A Minibinder for the DosT GAF Domain

The binder covers a mostly helical surface on the GAF domain of DosT, an oxygen-sensing histidine kinase from Mycobacterium tuberculosis. Leucine, methionine and phenylalanine side chains lie there alongside charged and polar groups. All structures and changes in binding described here are computed, and none is measured.

Target sequence: DPAMVFRLIAEEALTLMAGAATLVAVPLDDEAPACEVDDLVIVEVAGEISPAVKQMTVAVSGTSIGGVFHDRTPRRFDRLDLAVDGPVEPGPALVLPLRAADTVAGVLVALRSADEQPFSDKQLDMMAAFADQAALAW

Starting binder, the first baseline: SEDERAARRVIAELRERAAGIIREARREARERAERDGRPSYFTEEDLGFFERMIDVAAKRFSLAPPSRHDELLEENLDLLRRFKERAIA

This is the structural model for those sequences.
Amino acid sequence: DPAMVFRLIAEEALTLMAGAATLVAVPLDDEAPACEVDDLVIVEVAGEISPAVKQMTVAVSGTSIGGVFHDRTPRRFDRLDLAVDGPVEPGPALVLPLRAADTVAGVLVALRSADEQPFSDKQLDMMAAFADQAALAW
Amino acid sequence: SEDERAARRVIAELRERAAGIIREARREARERAERDGRPSYFTEEDLGFFERMIDVAAKRFSLAPPSRHDELLEENLDLLRRFKERAIA
């Protein structure tokens, strides 16, 4: 059950991040090759984050989340904005590709409140390793 | 049940072997810090992260069938070793 897997990944990431919020975004068109995906959809959320975030779409072009999906490189942001005028204030984030074999299944995002400290490079490295293992374990 | 007992056994083995990894990480970080004249490379934050990953792994055993427990144990120990390497790099 793919939905259960993504929910478990979001919940595990939330546990590791201790007090953050997490979400998983996957291709809106799940039949398109990753290189042809134009939009992602947030399919699971966990933690202290508005439920309005679930089912929001995120463009691959022109967004931080989309950039990580495209280039498959884990990134840390001091201020991530999910969407203009969206229900979530921009804040510190880790954006992590869920990589499998030669493709990327989605993106895992960990978020902090705007007034919290940025994530560290060590946290990024450790969570990137988690994301790679989680994408394969389930 | 037998499934619950199986999960408890593998969780106990995980915790024991993970404790060994943590002890090794703390020793290696202390030795490096003394050599370099710097604060420890393995922080309280790193320890907390390790402990939370152990809890995540324990839950995975409770959700997985016993036939997968040996594979999951080694996968999670490998992940903890990678965390150690990154924490003290």

Each variant is compared with the baseline, the best design so far. Residues named between positions 23 and 87 are the binder's, and all others are the target's.

What do E45K and E75K do together?

Prediction: They are expected to hurt badly. Glu45 hydrogen-bonds to target Gln123, while Glu75 only grazes Gln133 and Ala137. With both charges reversed, the binder cannot be placed reliably.

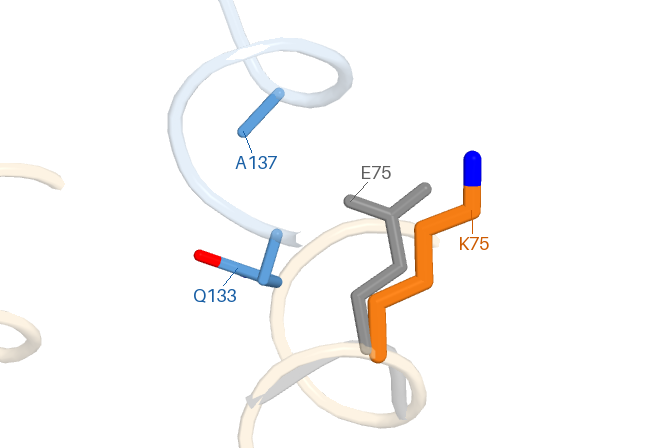
E75K is overlaid on the baseline pose near target Gln133 and Ala137, with the old side chain gray, the new orange and target residues blue. Each close-up shows one of several predicted models, with close polar atoms joined by dashes; some don't hold up in repeat predictions, and the text doesn't count them.

How does E45L fare with F49E?

Prediction: The variant comes out far behind and has no dependable pose. Phe49, on the second helix, rests against target Leu16, Met126 and Met127. A charge probably suits this oily patch poorly, though leucine also removes the polar group at 45.

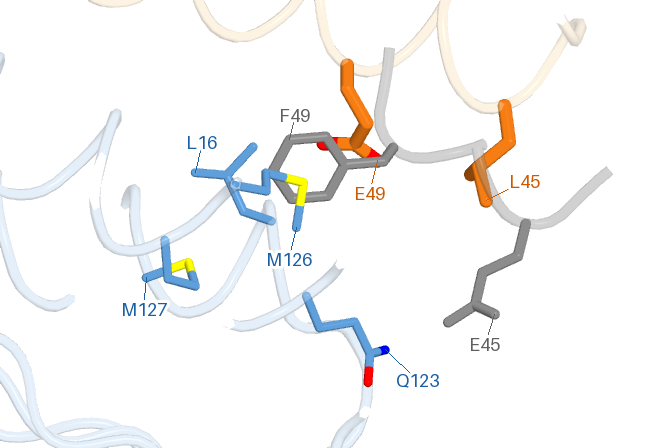
F49E and E45L are shown with target Leu16, Gln123, Met126 and Met127.

What follows from R60K with A87Q?

Prediction: Binding is predicted to diminish sharply. Arg60 forms a salt bridge with target Glu12, hydrogen-bonds to Gln133 and lies against Trp138, while the Ala87 backbone bonds to Lys122. Lysine may not reproduce arginine's spread of interactions, but the variant's pose is too uncertain to tell.

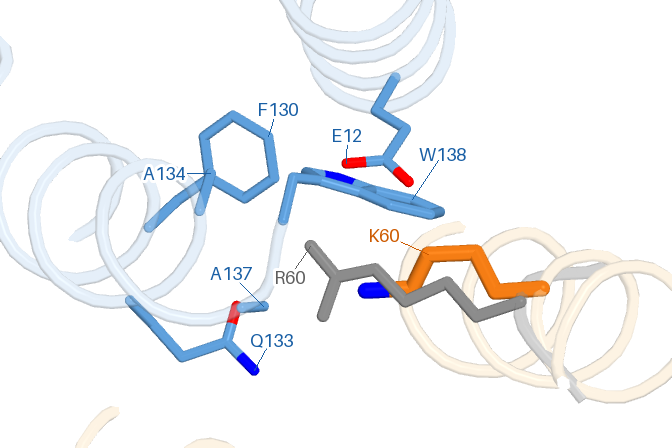
R60K is overlaid on the baseline pose near target Glu12, Gln133 and Trp138.

What if A87Q accompanies D46W?

Prediction: This pair is expected to hurt greatly. Asp46 loses its salt bridge to target Lys122, tryptophan finds no lasting contact, and Gln87 merely brushes that lysine. The binder shifts, also losing hydrogen bonds from Tyr41 and Glu45, which suggests that this polar edge helps position it.

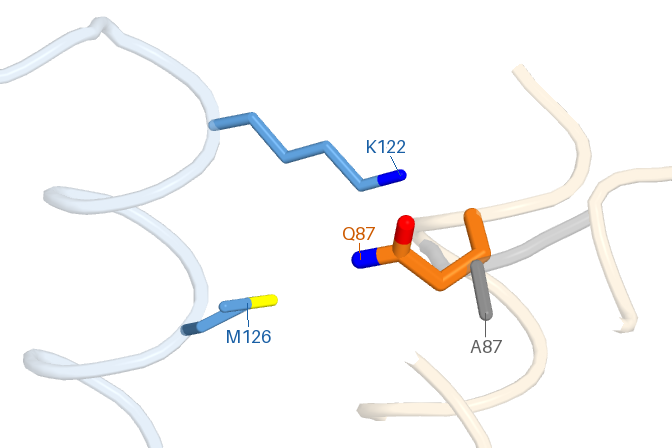
A87Q appears in the variant's pose with target Lys122 and Met126.

How do E45G and L79A compare with the baseline?

Prediction: They come out far behind. Leu79, on the third helix, fits against target Ala129, Phe130 and Gln133, whereas alanine holds no steady contact. Glycine gives up the Gln123 bond and may loosen its helix, so either swap could be costly.

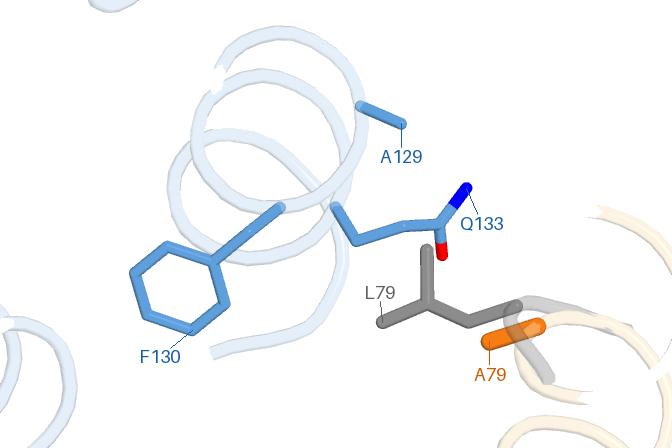
L79A is shown with target Ala129, Phe130 and Gln133.

What is the effect of R52F with N76Q?

Prediction: The swaps are expected to diminish binding. Arg52 hydrogen-bonds to the backbone of target Thr15 and Leu16. Phenylalanine touches both, plus Glu12 and Phe130, but its ring cannot supply those bonds. Gln76 gains a bond to Gln133, yet the binder shifts and loses hydrogen bonds to Lys122 and Gln123.

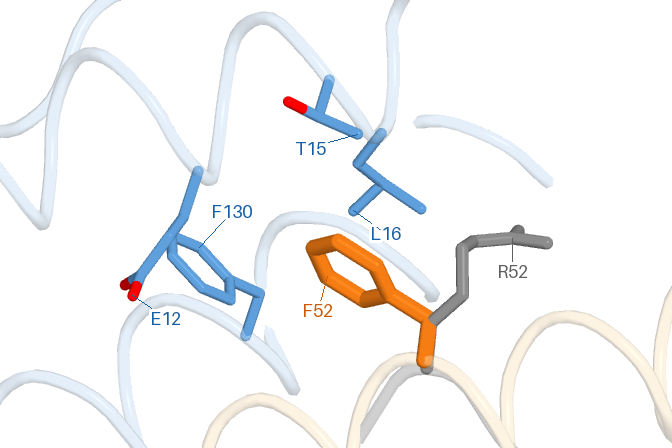
R52F appears in the variant's pose with target Glu12, Thr15, Leu16 and Phe130.

Where do A25V and E75A leave the design?

Prediction: It falls far behind. Position 25, on the first helix, has no steady target contact before or after, and Ala75 now meets target Leu136. The binder moves, losing the hydrogen bonds of Glu45 and Arg52. Contacts at the swapped positions do not explain the move.

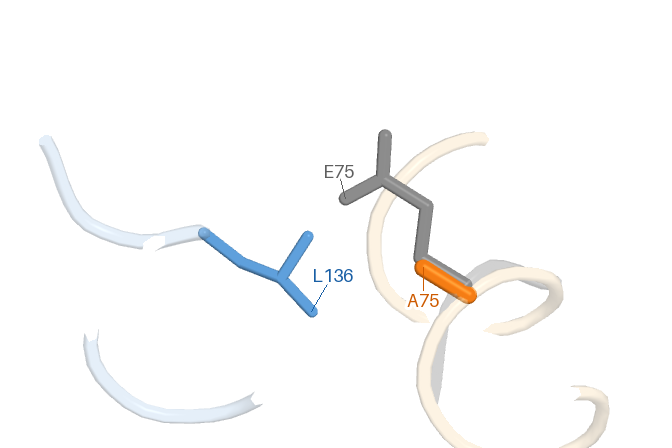
E75A appears in the variant's pose beside target Leu136.

What happens with F49W and R86M?

Prediction: They are predicted to boost binding, and both enter the baseline. Trp49 keeps the contacts with target Leu16, Met126 and Met127 and adds Met17 and Gln123. Met86 stays against Asp125 and Met126 but leaves Ala129. Elsewhere, Phe83 reaches Leu16 as Val56 leaves it, and Asn76 bonds to Gln133. The larger ring may fill the patch better, but neither swap is tested alone.

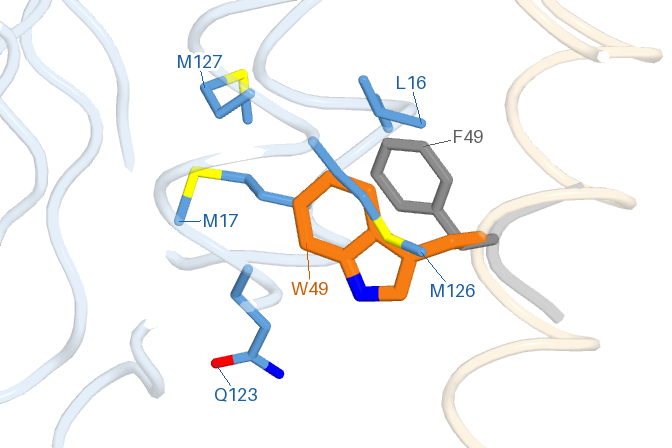
F49W is shown with target Leu16, Met17, Gln123, Met126 and Met127.

How does this baseline respond to E45L and R52K?

Prediction: The pair is expected to hurt severely, and no reliable pose emerges. Leucine cannot make the side-chain bond to target Gln123. Lysine keeps the charge at 52 but may be less suited than arginine to bridging the backbone of Thr15 and Leu16.

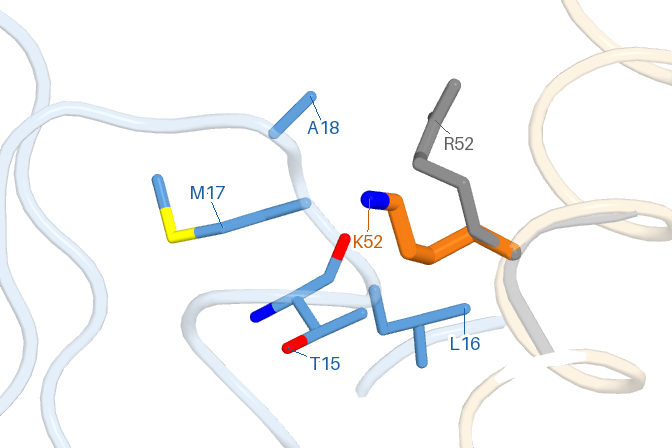
R52K is overlaid on the baseline pose near target Thr15, Leu16 and Ala18.

What about D46Q with R52M?

Prediction: This variant comes out far behind, with its placement uncertain. Glutamine lacks the charge for a salt bridge to target Lys122, and methionine's side chain cannot donate hydrogen bonds to the target backbone. Losing both polar anchors is a plausible cause.

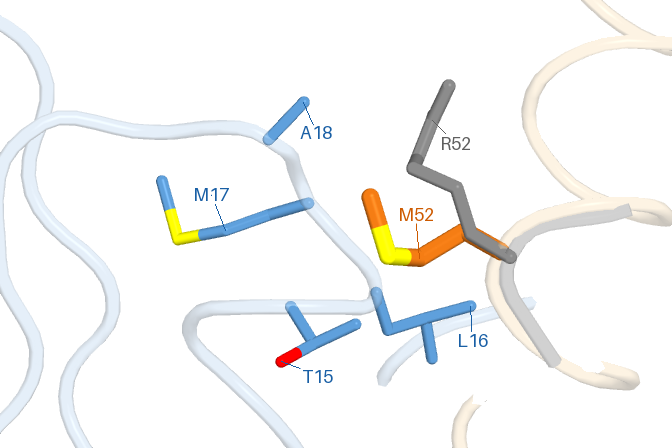
R52M is overlaid on the baseline pose near target Thr15, Leu16 and Ala18.

How do L79K and F83Y affect binding?

Prediction: They are expected to diminish it greatly. Lys79 retains target Gln133 but loses Ala129 and Phe130. Tyr83 leaves Leu16 and hydrogen-bonds to the backbone of Met126 and Phe130, while Arg60 and Asn76 lose their bonds to Gln133. The new polar contacts apparently cannot repay these losses.

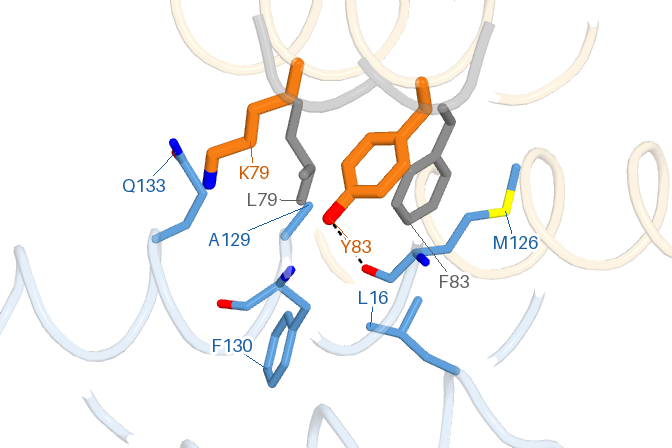
F83Y and L79K are shown with target Leu16, Met126, Ala129, Phe130 and Gln133.

What results from E45L with M86R?

Prediction: The variant lands far behind, without a trustworthy pose. Arginine at 86 is accommodated in the starting design, so suspicion falls on losing the Glu45 bond to target Gln123. Undoing the earlier swap at 86 may also contribute.

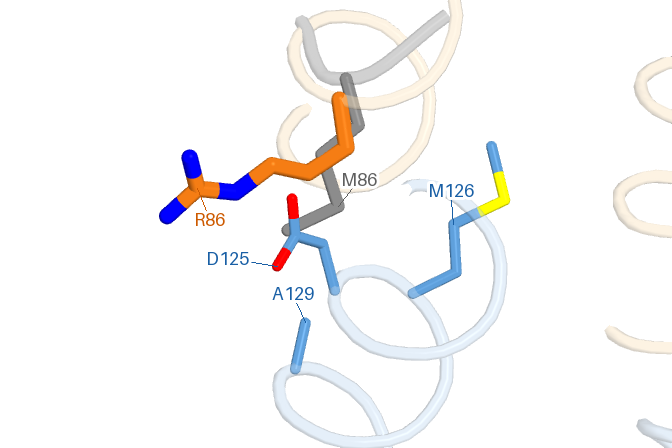
M86R is overlaid on the baseline pose near target Asp125, Met126 and Ala129.

How does W49L fare alongside R82F?

Prediction: Binding is predicted to diminish steeply. Leu49 touches target Leu16 and Met126 but no longer Met17, Gln123 or Met127. Position 82 contacts Ala129 either way, so reduced coverage at 49 seems the likelier cause.

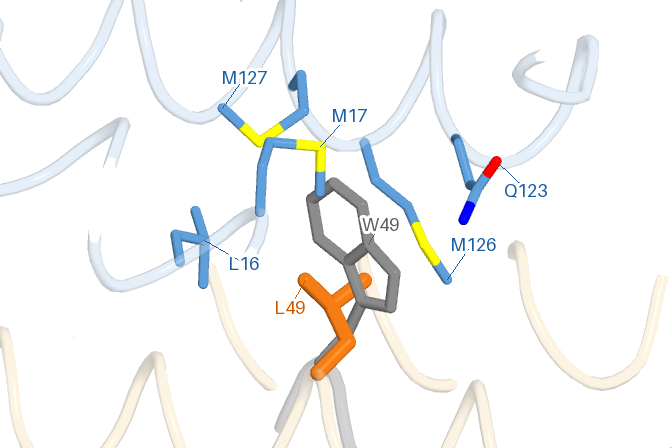
W49L is shown with target Leu16, Met17, Gln123, Met126 and Met127.

What do V56L and M86A do?

Prediction: They come out about level, and the baseline stays. Leu56 adds target Leu16 to its contacts with Glu12 and Thr15, while Ala86 keeps Asp125 but loses Met126. Salt bridges also appear from Glu45 to Arg112 and from Arg82 to Asp132. Gains and losses may cancel.

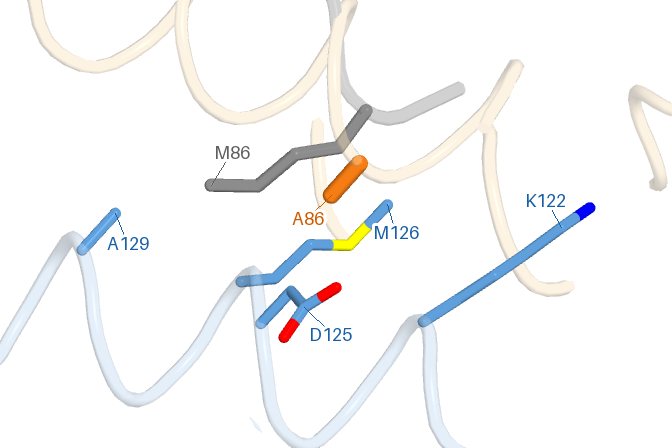
M86A is shown with target Lys122, Asp125, Met126 and Ala129.

What comes of D46E with V56E?

Prediction: The pair is expected to hurt badly. Glu46 preserves the salt bridge to target Lys122, but Glu56 loses Thr15 and scarcely meets Glu12. Repulsion between Glu56 and Glu12 may disturb the interface, where Glu45 and Arg52 also lose hydrogen bonds.

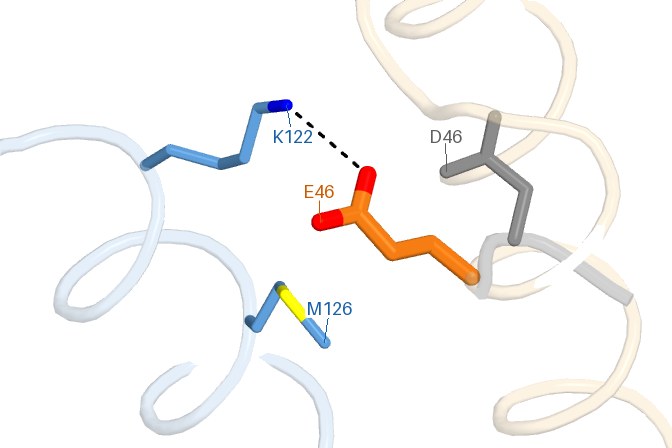
D46E appears in the variant's pose with target Lys122 and Met126.

Where does a variant with R60L and M86W stand?

Prediction: It comes out far behind. Leu60 trades arginine's contacts with target Glu12, Gln133 and Trp138 for Leu8, Ala134 and Ala137. Trp86 loses Met126, and the binder shifts. Nonpolar contact at 60 seems a poor substitute for the polar network, though bulk at 86 may matter too.

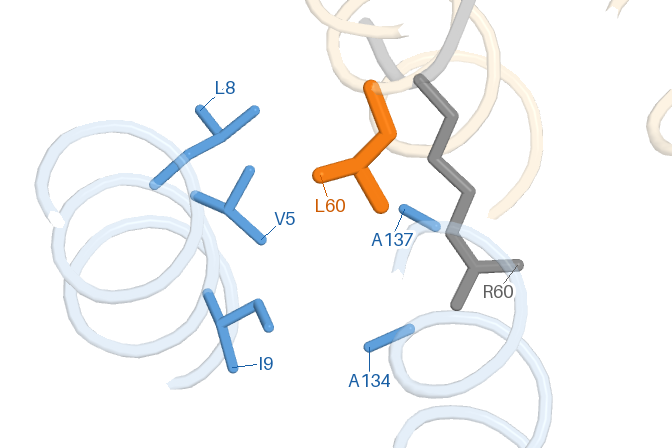
R60L appears in the variant's pose with target Leu8, Ala134 and Ala137.

What is the effect of E75L with M86L?

Prediction: The swaps are expected to help, and both join the baseline. Where Glu75 only skims the target, Leu75 settles against Leu136 and Ala137. Leu86 keeps Asp125 and Met126, and Arg68 gains a bond to the Leu136 backbone. A better hydrophobic match at 75 is plausible, although the credit cannot be divided.

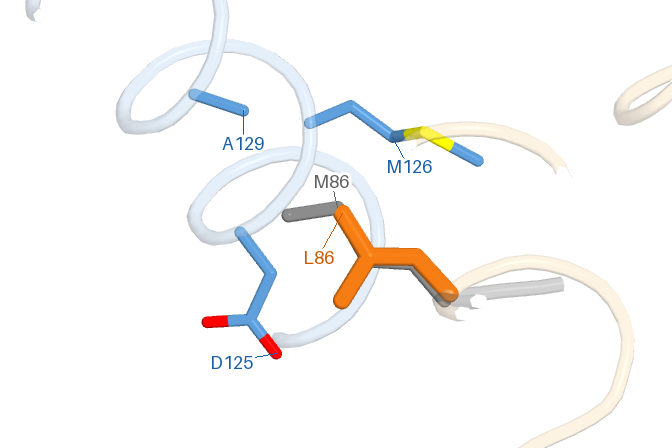
M86L is shown with target Asp125, Met126 and Ala129.

How do D46V and R60A fare?

Prediction: They fall far behind. Val46 loses target Lys122 and Ala60 retains only Ala137, so both salt bridges vanish. The binder shifts, and Trp49 loses Met17 and Gln123. The charged pairs may therefore help keep the hydrophobic contacts aligned.

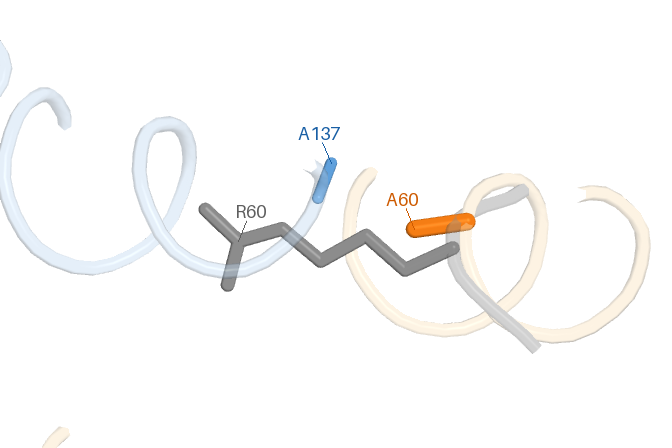
R60A appears in the variant's pose beside target Ala137.

What happens with R23E and W49F?

Prediction: Binding is expected to stay about the same, and neither swap is kept. Position 23 makes no lasting target contact in either form. Phe49 loses target Gln123 but covers Leu16, Met17, Met126 and Met127, suggesting that either aromatic ring serves in this setting.

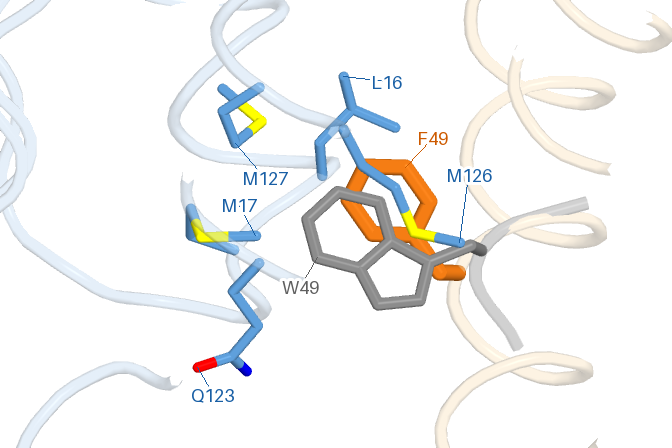
W49F is shown with target Leu16, Met17, Gln123, Met126 and Met127.

The best design overall carries F49W, E75L and R86L, the last by way of methionine. It comes out far ahead of the start in the prediction, with a confidently modelled interface.

Final binder: SEDERAARRVIAELRERAAGIIREARREARERAERDGRPSYFTEEDLGWFERMIDVAAKRFSLAPPSRHDELLELNLDLLRRFKELAIA

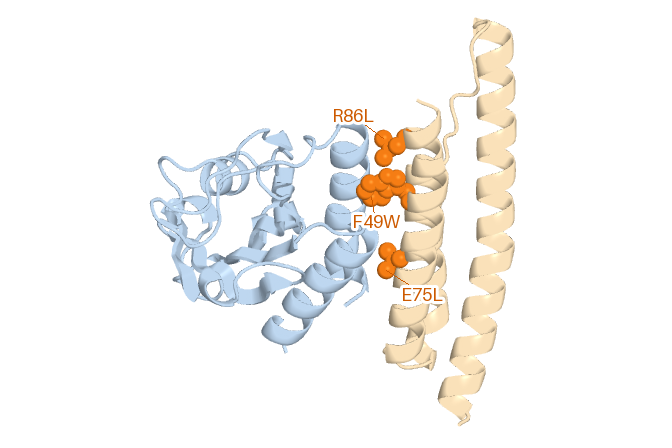
The final complex shows the target in pale blue and the binder in pale orange, with side chains that differ from the start as orange spheres.

The predictions favor a hydrophobic face built from the binder's second and third helices. It has tryptophan or phenylalanine at 49 against target Leu16, Met126 and Met127, supported by Met53 and Phe83. Leucines at 75, 79 and 86 follow the target helix from Ala137 back to Asp125, and valine or leucine suits 56.

They also favor polar anchors around that face: Glu45 for target Gln123, Asp46 for Lys122, Arg52 for the Leu16 backbone, and Arg60 for Glu12 and Gln133. Because the swaps come in pairs, each single-position preference is an inference. On that evidence, the changes to avoid are charges at 49, 56 or 79, smaller nonaromatic side chains at 49 or 79, and removal of the anchors, even by exchanging arginine for lysine.